# Substitutions in a minibinder against NADH dehydrogenase

The target is NADH dehydrogenase from Bacteroidota.

Target sequence: MAEKIEITICLGSSCFSRGNGKALKAINAFLEENKLKDKVFFHGELCTGNCAKGPILKVEDKLYEEVDPDSVVEILNGVFGLV

Starting binder: SNPIKEYMKNGGSILFPILYGDEEILDELLEMSDEEIKDIAKEMVKMDAKKEGKSEKEPRETFIKALEEELKEEKNEKVKEVLKKLIKALKSIN

This is the structural model for those sequences.
């Protein structure tokens, strides 16, 4: 695949305080352990209007609500077809 | 012509390059004066308050508390130093 998968993590105050700093670290660890850093464009943005249902993670056009460090790993396992 | 402030005005979170460990951004933040870091902290709070529809006091206090928790577990020395500077700057805002 020549194109990178875009992963956006919300780091607005609501999402950050609910654990998205730790989710960021979990995503980094996942990408490192699976040698996927070259396959993704991972970045962080402020609230995108969904903070009431935060913490928020967006993968391409799919928005995931109420995420945590464990669920973001499960989401990414599904995205990359890992077991 | 400050690339960091331009990034933040476009919706980027300064917390991402810090926690990701972007060496260029970390070095830049470490070289900033107390006044420059305070300006970054003010922009961070202003943009968050606007996007969340809250007063600036609320995200300021929320960020301080969450960053202090992050600092307790952070192991990268540059990241720790930047977090300390940012927390100090946030606390200095009225």
């Amino acid at each position: 695949m020549a194109e990178k998968i875009e992963i956006t993590i919300c780091l607005g105050s609501s999402c950050f305080s609910r654990g998205n700093g730790k989710a960021l670290k979990a995503i980094n660890a996942f990408l490192e352990e699976n040698k996927l850093k070259d396959k993704v464009f991972f970045h962080g943005e402020l609230c995108t209007g969904n903070c009431a249902k935060g913490p928020i993670l967006k993968v391409e056009d799919k928005l995931y609500e109420e995420v945590d460090p464990d669920s973001v790993v499960e989401i990414l396992n599904g995205v990359f077809g890992l077991v | 012509s400050n690339p960091i402030k331009e990034y933040m005005k476009n919706g980027g979170s300064i917390l991402f390059p810090i926690l990701y460990g972007d060496e260029e951004i970390l070095d830049e933040l470490l070289e900033m004066s107390d006044e420059e870091i305070k300006d970054i902290a003010k922009e961070m709070v202003k943009m968050d308050a606007k996007k969340e529809g809250k007063s600036e006091k609320e995200p300021r206090e929320t960020f301080i508390k969450a960053l202090e928790e992050e600092l307790k577990e952070e192991k990268n020395e540059k990241v720790k130093e930047v977090l300390k500077k940012l927390i100090k700057a946030l606390k200095s805002i009225n």

All structures and binding changes here come from computational prediction, not measurement.

1. Incorporating Y20T/E70M is predicted to boost affinity. Binder Thr20 keeps the tyrosine's contact with target Asn28 and adds Leu24, while Met70 settles against target Phe16, Gly21 and Lys25, which the glutamate only grazes. Better nonpolar packing is a plausible reason, though neither substitution is isolated. This candidate becomes the parent.

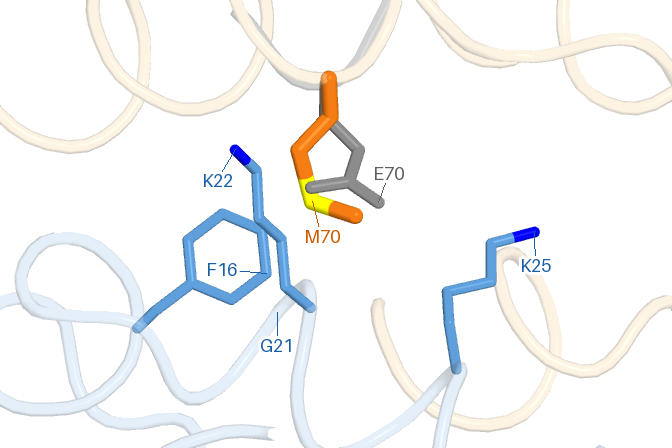
E70M beside target Phe16, Gly21, Lys22 and Lys25, with the old side chain gray, the new one orange and the target blue. These views use one predicted model apiece and draw its polar contacts as dashes; some don't hold up in repeat predictions, and the text doesn't count them.

2. For predicted binding, F16N/L67K is strongly detrimental. In the parent, binder Phe16 in helix 2 lies against target Leu11, Leu24 and strand residues Phe42 to Gly44, while binder Leu67 meets the target's own Phe16. The candidate cannot be placed reliably, probably because polar groups suit these largely hydrophobic sites poorly.

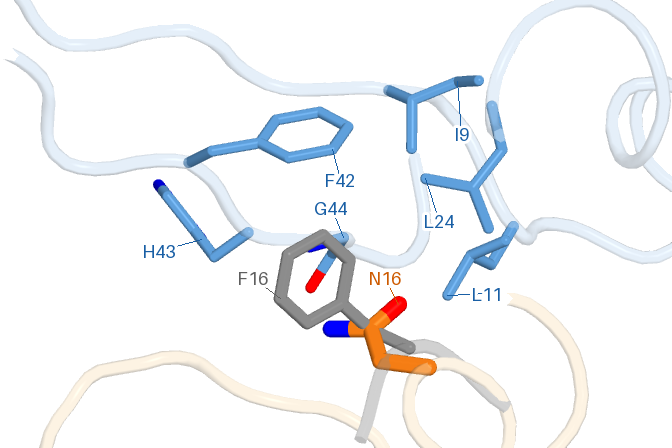
F16N with target Leu11, Leu24 and Phe42.

3. According to the prediction, G12H makes the binder better at holding the target. The loop glycine hardly reaches the target, whereas histidine rests against target Glu45 and hydrogen-bonds to it, apparently giving that carboxylate a useful partner. This candidate is the new parent.

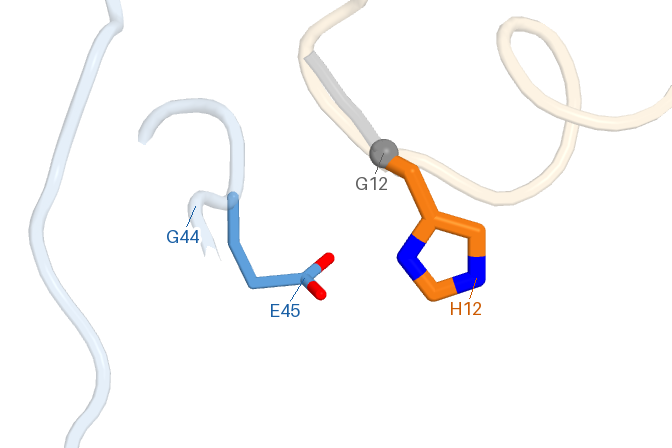
G12H with target Gly44 and Glu45.

4. Incorporating F16L/L19V is expected to reduce affinity sharply. Binder Leu16 no longer reaches target Leu11, and binder Val19 loses target Phe16 and the backbone hydrogen bond to Lys25. Both replacements are hydrophobic, so size and shape seem to matter too.

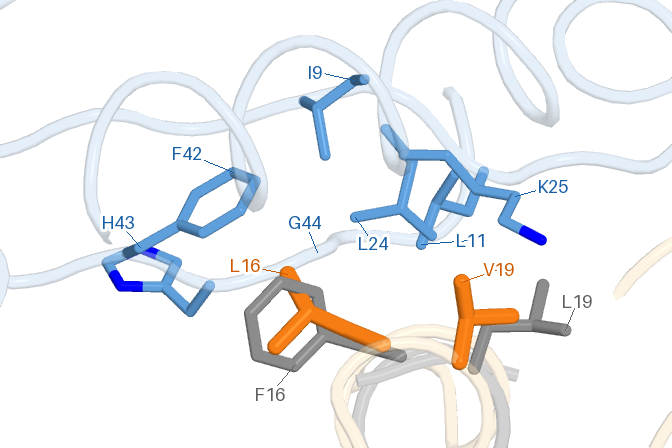
F16L/L19V with target Leu11, Leu24, Lys25 and Phe42.

5. For modelled binding, H12Y/T20Y/M70E is detrimental. Binder Tyr12 touches target Glu45 without the hydrogen bond, and binder Tyr20 gives up target Leu24. Glu70 on the binder trades packing against target Lys25 for a salt bridge to Lys22, which evidently does not cover the losses.

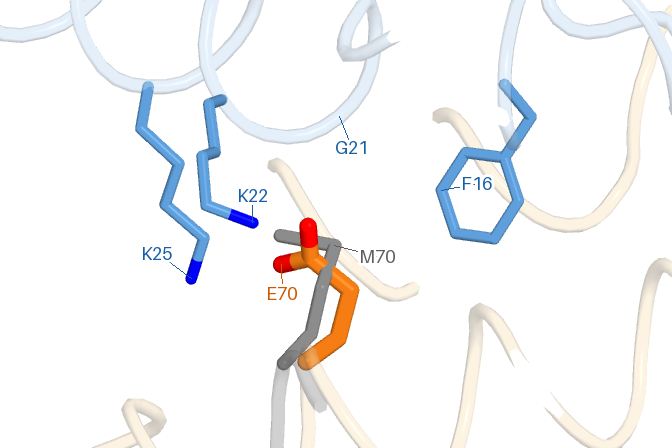
M70E with target Phe16, Gly21, Lys22 and Lys25.

6. The prediction is that L19I/E52R makes the binder worse at holding the target. Binder Glu52 hydrogen-bonds to the backbones and side chains of target Ser13 and Ser14. Arginine, a donor replacing an acceptor, keeps only a bond to that Ser13. Binder Ile19 retains its packing but loses the backbone bond to target Lys25.

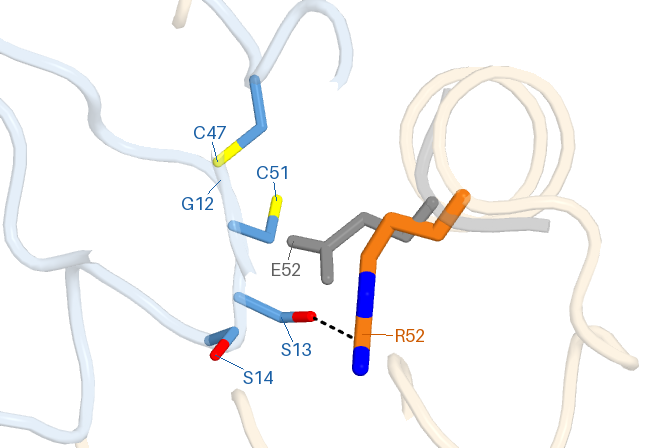
E52R with target Ser13, Ser14 and Cys47.

7. Incorporating H12Y/F63M is predicted to reduce affinity. Binder Tyr12 again lacks the hydrogen bond to target Glu45, while binder Met63 meets target Ser13 and Phe16 as the ring does. The cost could lie in the missing bond or in the more flexible methionine.

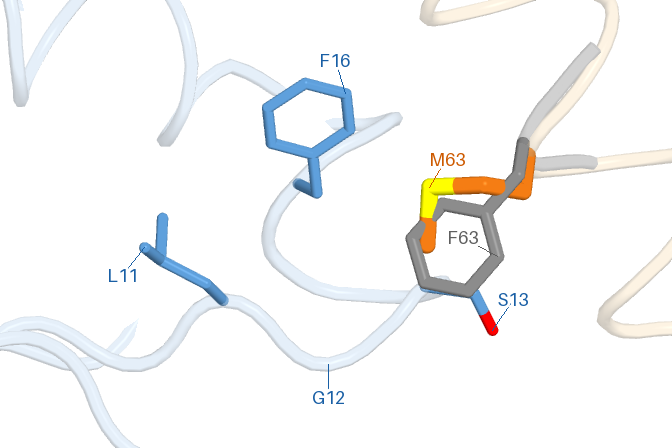
F63M with target Ser13 and Phe16.

8. For computed binding, S13L/L15I/P59H is highly detrimental. Binder Leu13 and Ile15 gain packing, and binder His59 bonds to target Ser13. However, the backbone hydrogen bonds from binder residues 11 and 13 to target Leu46 and Gly44 disappear, suggesting that this pairing matters more than the added contacts.

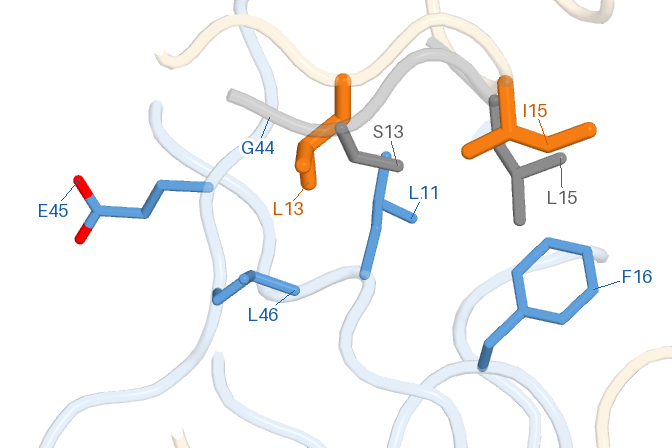
S13L/L15I with target Leu11, Phe16, Gly44 and Leu46.

9. In the model, F16A/K54T weakens the binder's hold. Alanine only skims the patch that binder Phe16 covers, and threonine lacks binder Lys54's hydrogen bond to target Ser14. Binder Glu52 also loses a bond to that serine, so two parts of the interface suffer together.

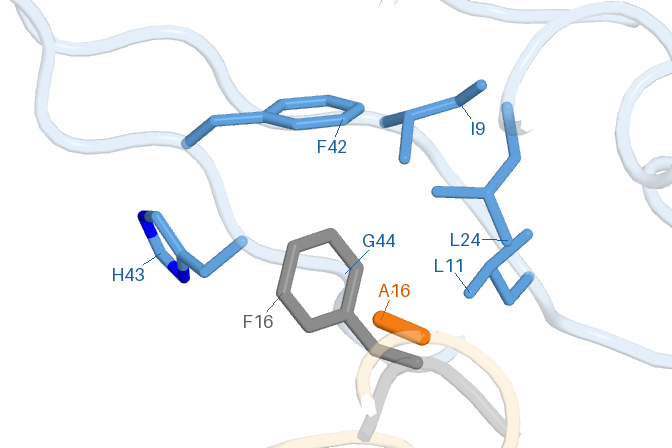
F16A with target Leu11, Leu24 and Phe42.

10. Incorporating E52H/T62S/E74K is expected to reduce affinity greatly. Binder His52 lies against target Cys47 and Cys51 without the glutamate's serine hydrogen bonds, and binder Ser62 loses most of the threonine's contact with target Ser13. Binder Lys74 turns a salt bridge with target Lys25 into a probable repulsion.

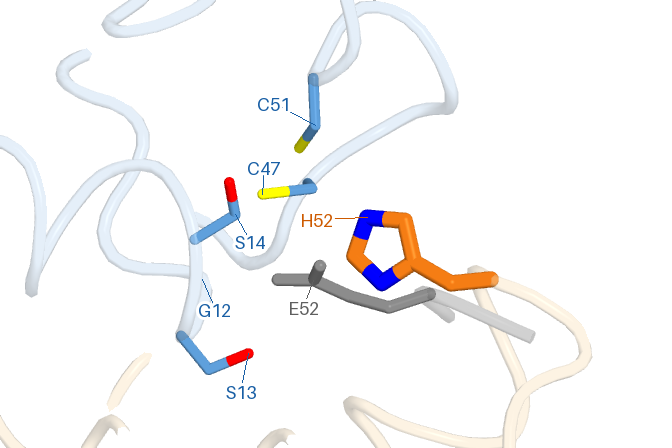
E52H with target Ser13, Ser14, Cys47 and Cys51.

11. For predicted binding, H12N/A66K/E74K is unfavorable. Binder Asn12, though polar, does not reproduce histidine's bond to target Glu45, and the salt bridge to target Lys25 goes again. Binder Lys66 keeps alanine's contacts with target Phe16 and Ser17, leaving its role unclear.

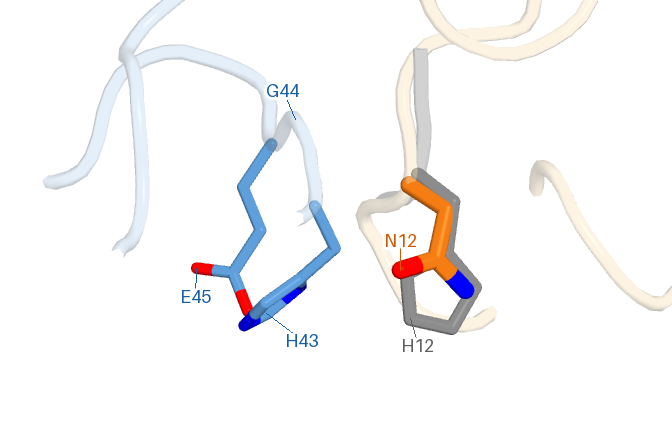
H12N with target His43, Gly44 and Glu45.

12. According to the prediction, G11H/E52L/P59N makes the binder much worse at holding the target. Binder His11 preserves the backbone bond to target Leu46, and binder Asn59 adds a bond to target Ser13. The likeliest cost is binder Leu52, which touches target Cys51 but whose side chain cannot hydrogen-bond to the serines.

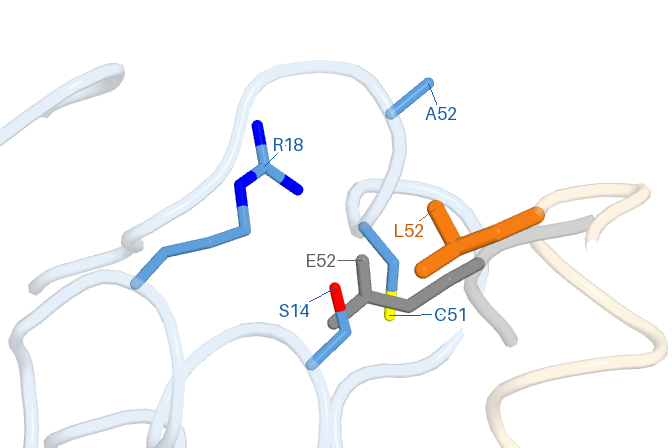
E52L with target Ser14, Arg18, Cys51 and Ala52, the old binder laid onto the new pose.

13. Incorporating F63A/E74D lowers predicted affinity steeply. Binder Asp74 maintains the salt bridge to target Lys25, but binder Ala63 loses the ring's packing against target Ser13 and Phe16. That points to the missing aromatic bulk, although contacts from binder His12, Leu19 and Thr20 also slip.

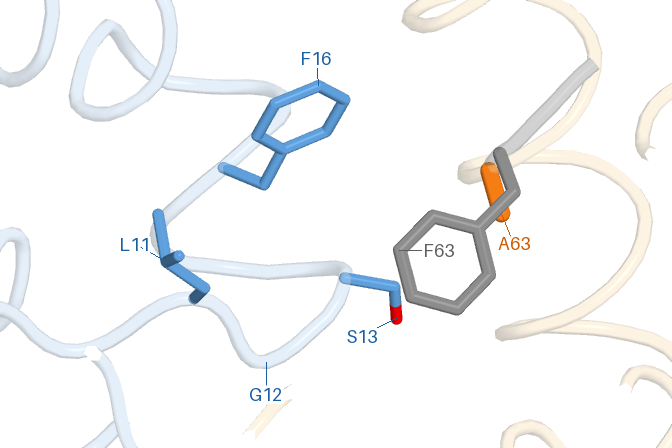
F63A with target Gly12, Ser13 and Phe16.

14. For modelled binding, L15I alone is detrimental. Binder Ile15 keeps target Phe16 and adds Leu11, so the contacts do not explain the result. A beta-branched side chain may simply sit less comfortably in helix 2.

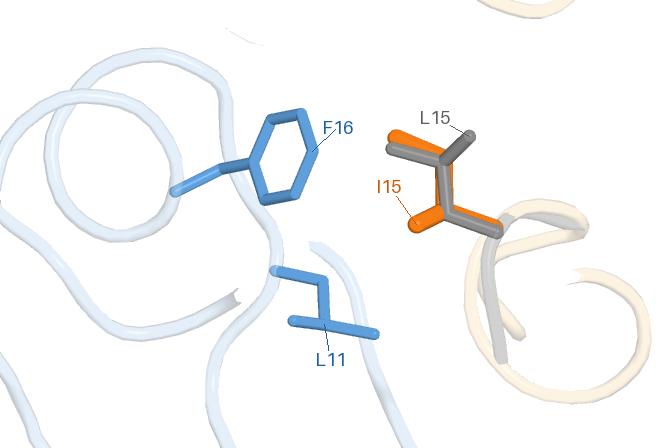
L15I with target Leu11 and Phe16.

15. By the prediction, F16S leaves the binder worse at holding the target. Serine only brushes the surface around target Leu11 and Leu24 and misses Phe42 entirely. As a lone substitution, it is the cleanest sign that this site favors a large hydrophobic group.

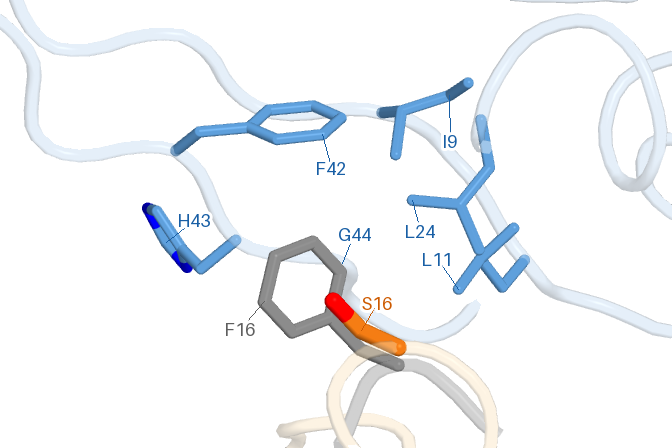
F16S with target Leu11, Leu24 and Phe42.

16. Incorporating M47L/D48N/P59V is predicted to boost affinity. Binder residues 47 and 59 remain marginal to the interface, and binder Asn48 gives up aspartate's hydrogen bonds to target Ser13. Binder Glu52 gains packing against target Gly12 and Ser13, but it and binder Lys54 each lose a bond to target Ser14. The contacts offer no clear explanation for the gain. This candidate becomes the parent.

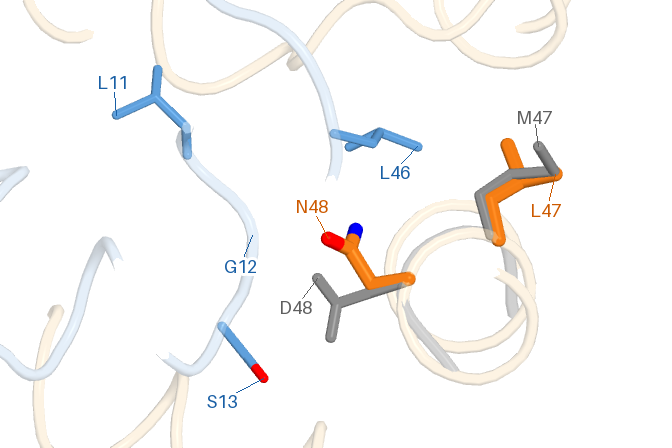
M47L/D48N with target Leu11, Gly12, Ser13 and Leu46.

17. For computed binding, L19P/T62P is severely detrimental. Binder Pro19 loses target Phe16 and the backbone bond to Lys25, while binder Pro62 scarcely reaches target Ser13. Both prolines fall within helices, where their lack of an amide hydrogen probably disturbs the fold.

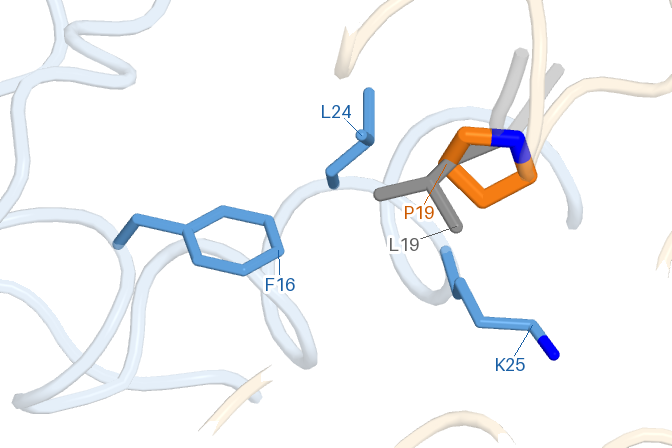
L19P with target Phe16, Leu24 and Lys25.

The best design is candidate 16, carrying G12H/Y20T/M47L/D48N/P59V/E70M. Its interface is modelled with confidence, and it is predicted to bind far better than the starting binder.

Final sequence: SNPIKEYMKNGHSILFPILTGDEEILDELLEMSDEEIKDIAKEMVKLNAKKEGKSEKEVRETFIKALEEMLKEEKNEKVKEVLKKLIKALKSIN

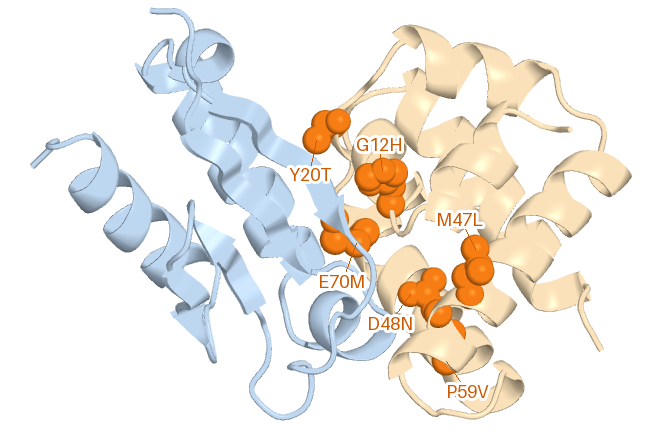
The final complex, with the target pale blue, the binder pale orange and side chains that differ from the start as orange spheres.

The predictions favor a binder with substantial hydrophobic side chains: Phe16 against target Leu11, Leu24 and Phe42, and binder Leu15, Leu19, Phe63, Leu67 and Met70 around the target's Phe16. Binder Thr20, introduced together with Met70, extends the packing to target Leu24.

On the polar side, they favor binder Glu52 at target Ser13 and Ser14, an acid at binder position 74 opposite target Lys25, and backbone pairing of binder Gly11 and Ser13 with target Leu46 and Gly44. Histidine at binder position 12 helps when introduced, although its bond to target Glu45 is not a firm feature of the final model. The hydrogen bonds of binder Asp48 and Lys54 appear dispensable in the final combination.

The binder changes to avoid are shrinking Phe16 or Phe63, replacing Glu52, reversing the charge at 74, and putting isoleucine at 15 or proline into the contact helices at 19 and 62. Of these warnings, only those from F16S and L15I rest on substitutions tested alone.